# Fitting a helical minibinder to PemK

How can a small helical protein cover a surface that is partly oily and partly polar? This site on the growth inhibitor PemK, from an unclassified Aeromicrobium, sets hydrophobic side chains beside exposed backbone groups and a positively charged arginine. A binder has to displace water from all of them and offer something in return.

The target sequence: MWFVSSYLLSGGDVKDDRPVVIVQSPRSGITIVIVWARTTDTTMKGILTPAGVLTGLNKEGVFAPRHQHSMDISRLREPVCRYLGHLPEPYLSAVLNEWESR

The starting binder, 83 residues long: MTVKEMEQKLNNLRVDIAIAVNDDDEKGLKKVAKDVDALKAEVKKLAPDNKALQASVSHQQEVVKEAGSVKKGKKHLIKWMNQ

The predicted pose of the binder on its target:
Amino acid sequence: MWFVSSYLLSGGDVKDDRPVVIVQSPRSGITIVIVWARTTDTTMKGILTPAGVLTGLNKEGVFAPRHQHSMDISRLREPVCRYLGHLPEPYLSAVLNEWESR
Amino acid sequence: MTVKEMEQKLNNLRVDIAIAVNDDDEKGLKKVAKDVDALKAEVKKLAPDNKALQASVSHQQEVVKEAGSVKKGKKHLIKWMNQ
């Protein structure tokens, strides 16, 4: 999981910095990644993840396919981005399976 | 060097692994391996009580070793970026 500035989240719909999960890694000759942003609106369709020790996050939230963004992976070096830690199983697999089903 | 600066260096090395794997850059992976080893030594010296940071650097040592394996590189990249 990465904490990413709202500035890097394209489309302008995201007001605040958010946790993201990477759903598409870089590929040969392509450094653009695809991410899904996490929302605390738990009514949004996506992968529900808990608050607390398991995620290190204060509130439960959803990694939502609707909040899909692209960025160059090098942008994750910017000081406004932070590595938050591991997205544990079963949530990482659930996110990746949802991505692959699309 | 502060804990924050050590964390930023580690974050940059996570990205460097992903780029080197994506580019099939064996020389770049060897450089990242050396940089992770150096950061581990710095963390042990400058933050001996920060066990979480020490564990994070050791985890990246294992990731860079695994990334040097042709059989595991690209399929594992998405897990390494999210773990």

All structures and binding outcomes here are computational predictions, and none comes from an assay. Each candidate adds substitutions to the best design so far, called the baseline, and is compared with it. Substitutions are always in the binder, and they carry forward only when a candidate becomes the baseline.

## The faces of helices 1 and 4

What happens with Arg14Gln and Ala18Ser in helix 1, plus Met81Tyr in helix 4?

Result: Predicted binding is weaker. In the baseline, Arg14 lies against target Trp2 and Tyr83, while Met81 sits among target Trp2, Ile22 and Ile73. Tyrosine may be too bulky there, but the candidate cannot be placed reliably, so the cause stays open.

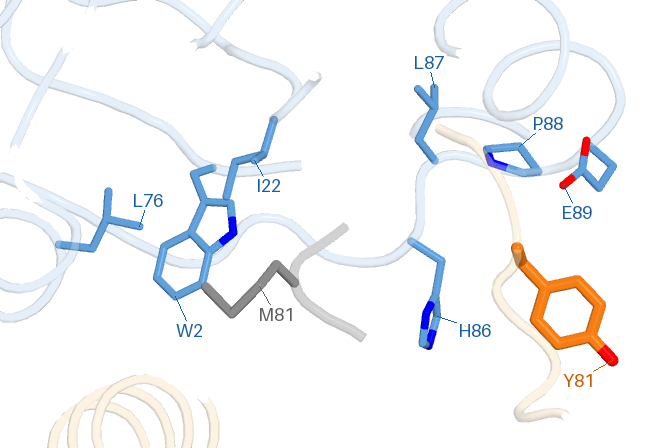
Met81Tyr is overlaid on the baseline's pose, with the old side chain gray, the new one orange, and target residues including Trp2 and Ile22 blue. The close-ups each come from a single predicted structure, whose polar contacts are dashed; the discussion ignores those that don't recur across predictions.

How do Val15Asn and Ile19Leu in helix 1 fare alongside Lys74Gln in helix 4?

Result: The predicted loss is large, and no dependable bound arrangement emerges. Val15 originally meets target Ile73, Leu76 and Arg77. Burying a polar asparagine there could be costly, although its effect is not isolated.

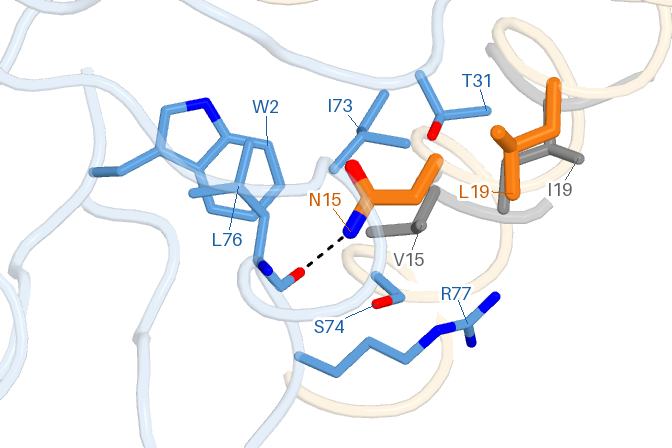
Val15Asn and Ile19Leu appear with target Thr31, Ile73, Leu76 and Arg77.

What follows from Gln8Met and Ala18Phe in helix 1, with Leu77Ala in helix 4?

Result: Predicted binding is about unchanged, and the baseline stays. Where alanine only grazes target Ile73, Phe18 reaches target Ser25, Pro26, Val33 and Ile73. However, Gln8's hydrogen bond to the target Arg77 backbone disappears, as does Leu77's contact with target Ser25. Gains and losses may cancel.

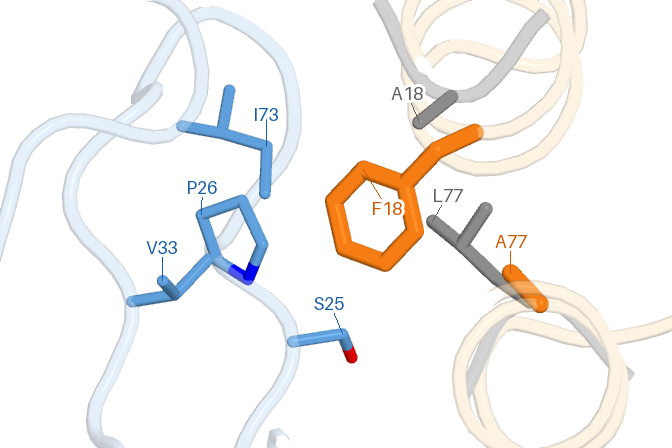
Ala18Phe and Leu77Ala are shown with target Ser25, Pro26, Val33 and Ile73.

How does helix 4 respond to Ile78Val and Met81Leu?

Result: Predicted binding is stronger, and this candidate becomes the baseline. The smaller Val78 keeps the hydrophobic target residues Ile22, Val23 and Leu96 while releasing the polar Gln24 and Ser25. Leu81 retains the backbone hydrogen bond to target Trp2 and still meets target Ile22 and Ile73, but trades its packing against Trp2 for Ser25. The pair may fit more comfortably, and leucine has less flexibility to surrender than methionine, but neither substitution can be credited alone.

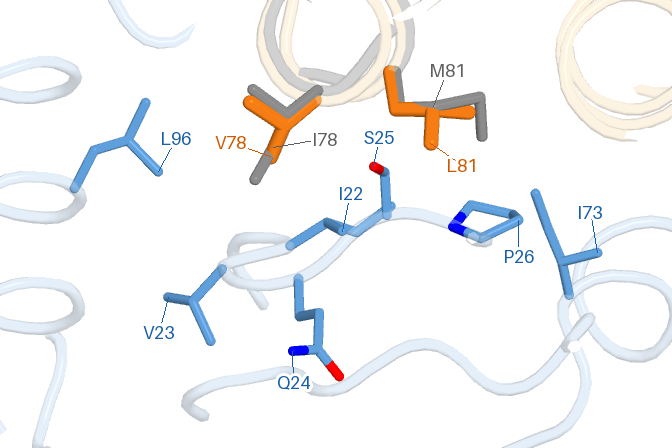
Ile78Val and Met81Leu are drawn with target Ile22, Val23, Ser25, Ile73 and Leu96.

What about Met6Leu and Ile19Leu in helix 1, together with Asn50Asp in a loop?

Result: This is a predicted gain, and all three join the baseline. Leu19 keeps target Ile73 and adds target Thr31, perhaps because leucine branches farther from the backbone. Leu81 lets go of target Ser25. Positions 6 and 50 have no lasting target contact, so any contribution is probably indirect. Ile19Leu now looks an unlikely sole cause of the second candidate's loss.

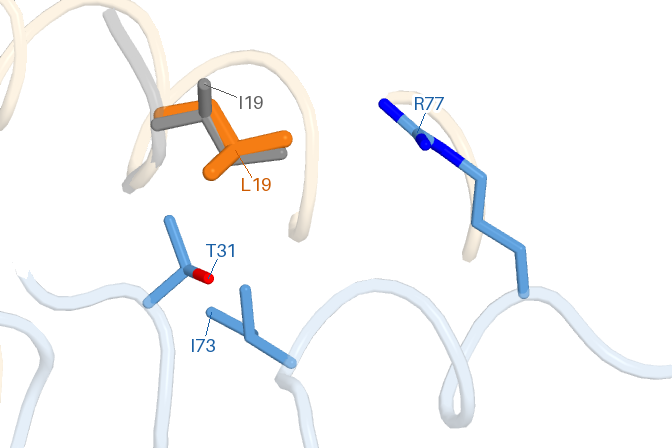
Ile19Leu is shown beside target Thr31, Ile73 and Arg77.

## The supporting helices and the polar contacts

Do Leu46Glu in helix 2 and Trp80Tyr in helix 4 make a difference?

Result: The candidate scores below the baseline. Neither position steadily touches the target, before or after, yet binder Gln83 loses target Leu92. Replacing large hydrophobic residues might disturb the binder's own packing.

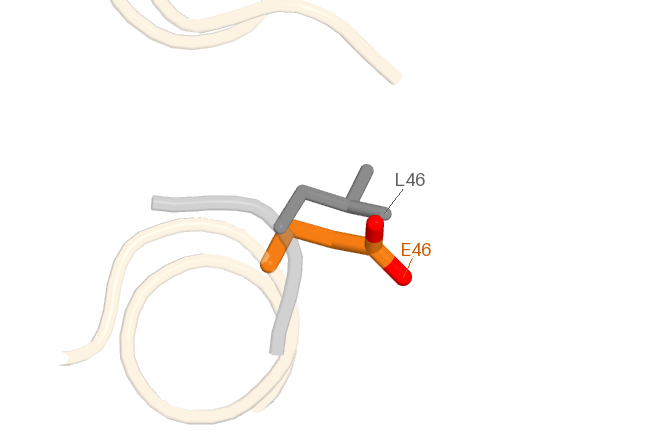
Leu46Glu is shown with no target residue near enough to draw.

And if Leu46Glu is paired with His59Ser in helix 3?

Result: The pair is computed to be unfavorable. In this baseline, His59 rests against target His86 and hydrogen-bonds to it. Serine does neither, probably for lack of reach, though Leu46Glu may share responsibility.

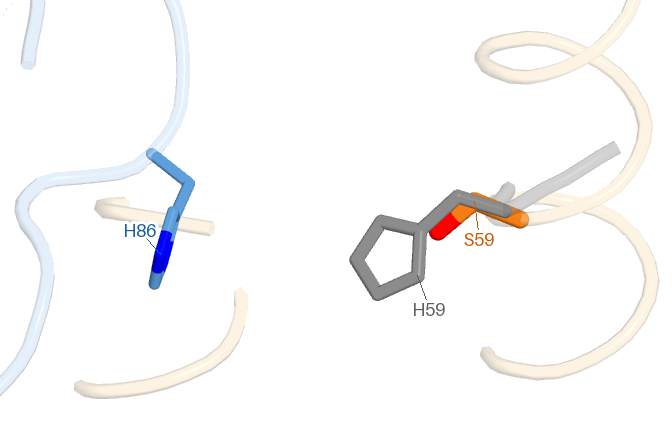
His59Ser is drawn with target His86.

What comes of Asn11Met and Asp16Phe in helix 1, with Lys79Arg in helix 4?

Result: Predicted binding is much weaker, and the binder's placement becomes uncertain. In the baseline, Asn11 touches target Trp2 and Asp16 forms a salt bridge with target Arg77. Phenylalanine cannot supply that negative charge, a plausible source of the loss.

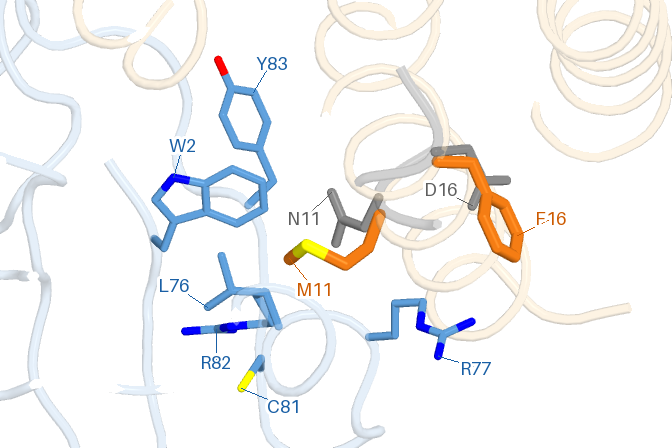
Asn11Met and Asp16Phe appear with target Trp2, Leu76, Arg77 and Tyr83.

How does the binder fare with Asp16Leu, Leu19Met and Lys74Glu?

Result: It scores far below the baseline, again without a trustworthy complex. The salt-bridging aspartate is removed, Leu19's fit against target Thr31 and Ile73 is put at risk, and a charge is reversed near target Ser25 and Ser28. Two large losses now implicate Asp16, though neither isolates it.

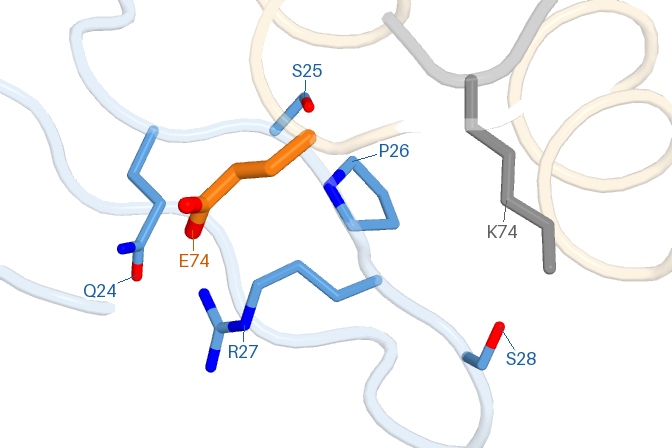
Lys74Glu is overlaid on the baseline's pose beside target residues Gln24 through Ser28.

What do Ser56Lys and Gln60Met do in helix 3?

Result: They are expected to hurt considerably. Neither the old nor the new side chains hold a target contact. Elsewhere, binder Asn22 loses its hydrogen bond to the target Ile30 backbone, but the contacts do not readily explain so large a change.

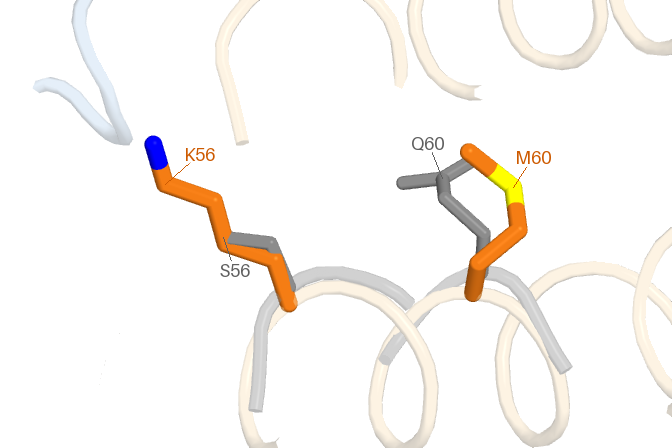
Ser56Lys and Gln60Met are shown with no target residue in drawing range.

What if the loop reverts through Asp50Asn while helix 3 takes His59Ser?

Result: There is a predicted loss. Position 59 again loses target His86, and binder Gln83 slips away from target His86 and Leu92. His59Ser has now fared poorly with two different partners, suggesting that the histidine helps secure this edge.

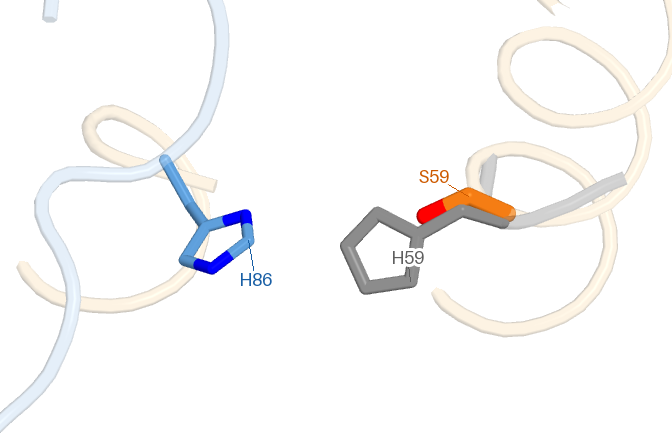
His59Ser appears alongside target His86.

## The hydrophobic patch and its neighboring loop

How does helix 1 take Asn12Trp and Val15Met?

Result: The pair is computed to be strongly unfavorable. Trp12 touches target Arg77, as asparagine does, and Met15 adds target Trp2 and Leu76 to valine's Ile73 and Arg77. Meanwhile, binder Asn22 loses its bond to target Ile30. The extra bulk may shift the helix, so additional contacts need not mean a better fit.

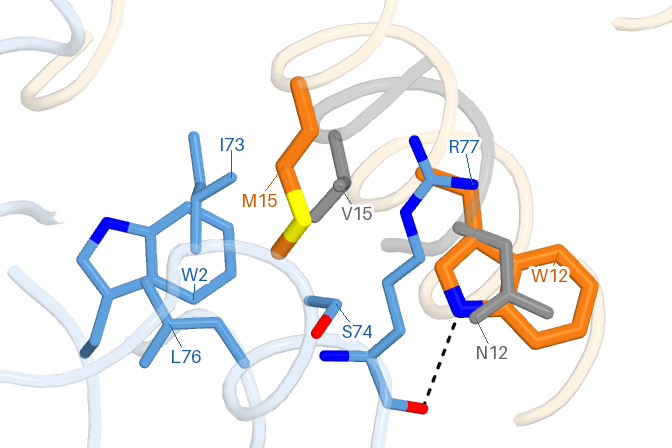
Asn12Trp and Val15Met are drawn with target Trp2, Ile73, Leu76 and Arg77.

What is the effect of Asn22Ser in helix 1 with Val78Met in helix 4?

Result: Predicted binding is far weaker. Asn22 hydrogen-bonds to the target backbone at Arg27, Ser28 and Ile30, whereas Ser22 bonds only to Ser28, through its own backbone. Met78 spreads onto target Gln24 and Ser25, and binder Leu81 loses target Ile73. A looser hold on the loop and crowding around helix 4 could both contribute.

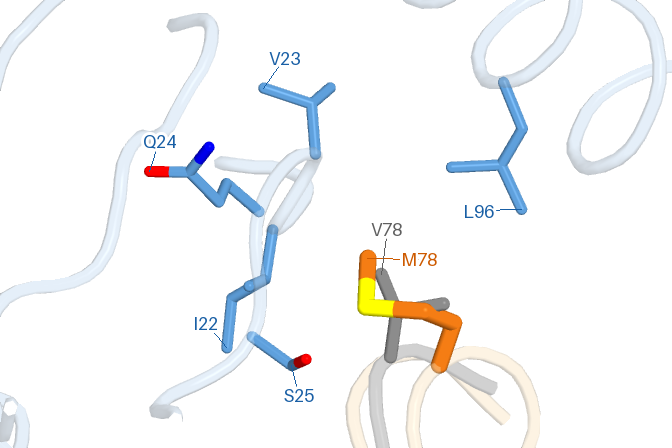
Val78Met is shown with target Ile22, Val23, Gln24, Ser25 and Leu96.

How do Val78Ala, Leu81Ile and Gln83Tyr affect the binder's C-terminal end?

Result: They bring a large predicted loss. Ala78 gives up target Ile22 and Val23, Ile81 loses target Ile73 and the backbone bond to Trp2, and Tyr83 leaves target His86 and Leu92. Binder Asn82 also loses its backbone bond to target Met1, suggesting that the whole end sits less snugly.

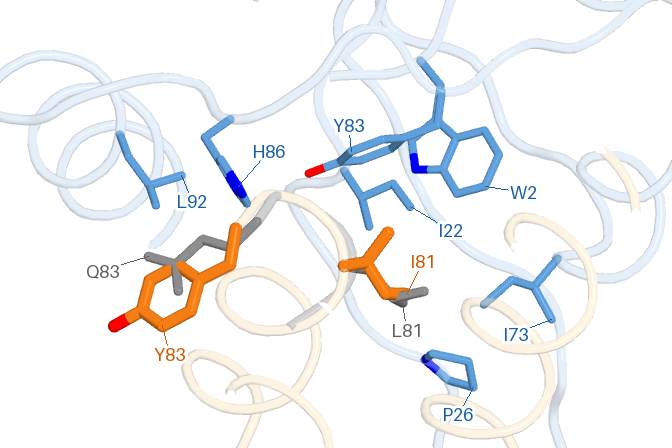
Leu81Ile and Gln83Tyr appear with target Trp2, Ile22, Ile73, His86 and Leu92.

## Around target His86, Ile73 and Trp2

Where do His59Asn and Trp80Tyr leave the design?

Result: It scores below the baseline. Asparagine can form hydrogen bonds, yet it does not replace histidine's contact with target His86. Binder Gln83 also loses target His86 and Leu92. Position 80 stays off the interface, although an indirect effect remains possible.

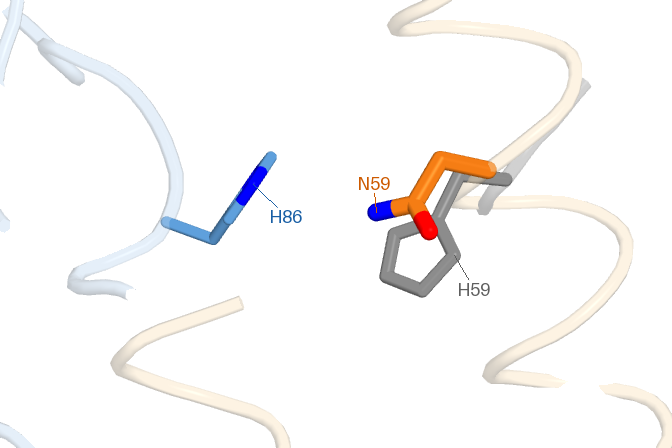
His59Asn is shown with target His86.

What about Ala18Leu in helix 1 combined with His59Val?

Result: The combination is expected to hurt greatly. Leu18 meets target Ile73 more fully than alanine does, but binder Val15 loses that same residue, and Val59 has no hold on target His86. Binder Asn12 and Asn82 also stop resting against target Arg77 and Ile22, respectively. The local gain seems outweighed by scattered losses.

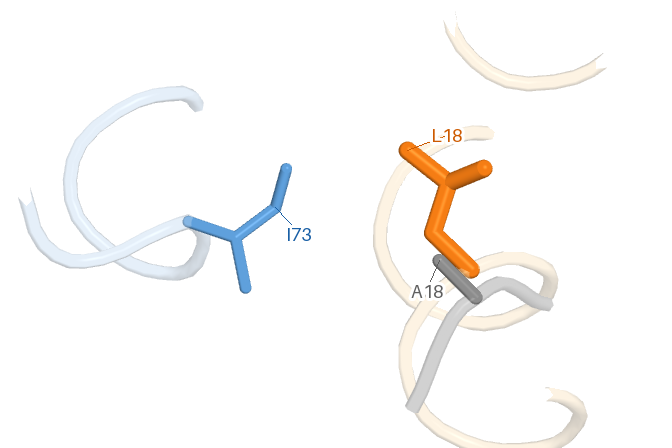
Ala18Leu is drawn beside target Ile73.

How do Arg14Leu, Asn22Thr and Gln83Thr work together?

Result: The candidate scores far below the baseline. Leu14 preserves contact with target Trp2 and Tyr83. Thr22 still touches target Pro26 and Arg27 but makes none of asparagine's loop hydrogen bonds, and Thr83 misses target Leu92. New bonds from binder Asn11 to the target backbone at Cys81 and Tyr83 apparently do not compensate.

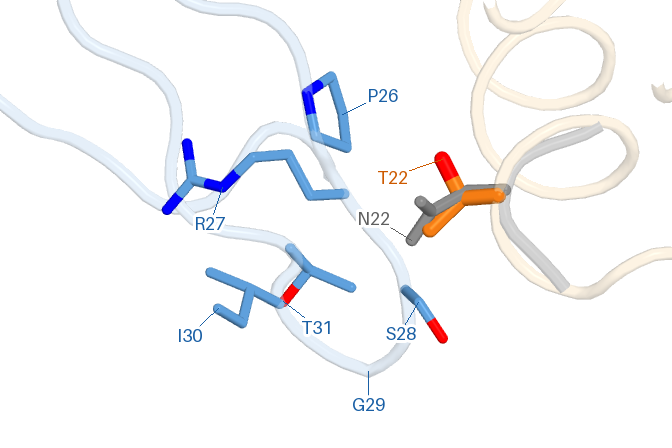
Asn22Thr appears with target residues Pro26 through Thr31.

What happens when neighbors in helix 3 change, through His59Asn and Gln60Met?

Result: Predicted binding weakens sharply. The contact with target His86 disappears, while position 60 has no steady target partner either way. Both candidates containing Gln60Met show large losses, which casts suspicion on it without revealing a mechanism.

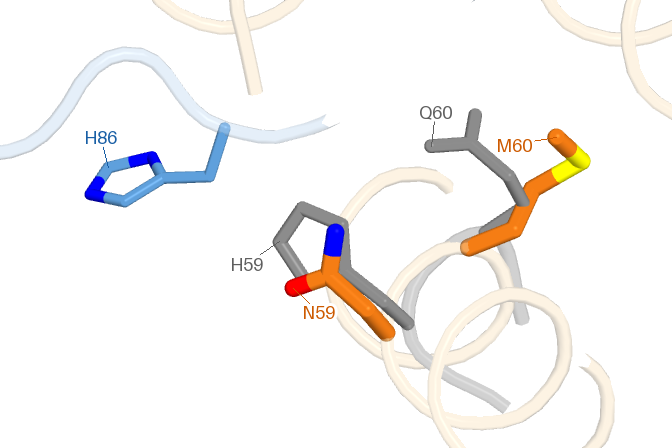
His59Asn and Gln60Met are shown with target His86.

What do Lys74Ser and Leu81Val do in helix 4?

Result: They are computed to be highly unfavorable. Ser74 loses lysine's faint contact with target Ser25 and Ser28. Val81 touches target Ile22 and Ser25 but loses Ile73 and the backbone bond to Trp2, while binder Asn82 loses its bond to target Met1. The Ile81 candidate shares these losses, so branching close to the backbone may suit this position poorly.

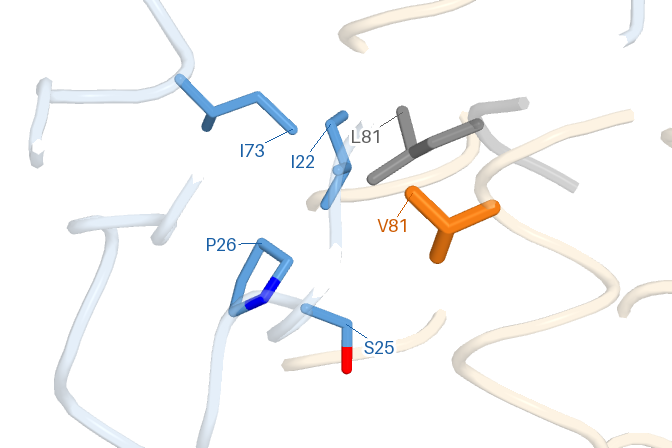
Leu81Val is drawn with target Ile22, Ser25, Pro26 and Ile73.

## The whole interface

The best design is the fifth candidate, which carries Met6Leu, Ile19Leu, Asn50Asp, Ile78Val and Met81Leu. Its predicted binding is much stronger than that of the starting binder, and its modelled interface is moderately confident.

Its sequence: MTVKELEQKLNNLRVDIALAVNDDDEKGLKKVAKDVDALKAEVKKLAPDDKALQASVSHQQEVVKEAGSVKKGKKHLVKWLNQ

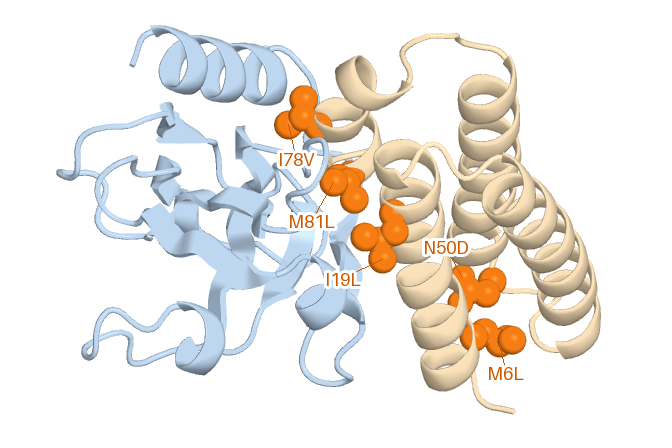
The final complex shows the target in pale blue and the binder in pale orange, with side chains that differ from the start as orange spheres.

What does this target want from a binder? Because the substitutions come in groups, the preferences at single positions are inferences. The predictions favor moderately sized aliphatic side chains over the hydrophobic patch: Val15 and Leu19 around target Ile73, Val78 against target Ile22, Val23 and Leu96, and Leu81 spanning target Ile22 and Ile73.

Around that patch, they favor specific polar partners. Binder Asp16 offers a negative charge to target Arg77, Asn22 offers an amide to the target's loop backbone, and His59 offers a hydrogen-bonding ring to target His86. Binder residues 81 to 83 fasten the chain's end with backbone hydrogen bonds to target Met1, Trp2 and Tyr83, while Gln83 lies against target His86 and Leu92.

The predictions disfavor candidates that remove those polar partners or that put asparagine or methionine at binder position 15, alanine or methionine at 78, or tyrosine, isoleucine or valine at 81. They also favor keeping binder Leu46, Gln60 and Trp80, even though none steadily touches the target. Overall, they reward modest adjustments of hydrophobic shape that preserve the salt bridge and the hydrogen bonds at the target's loop and the binder's C-terminal end.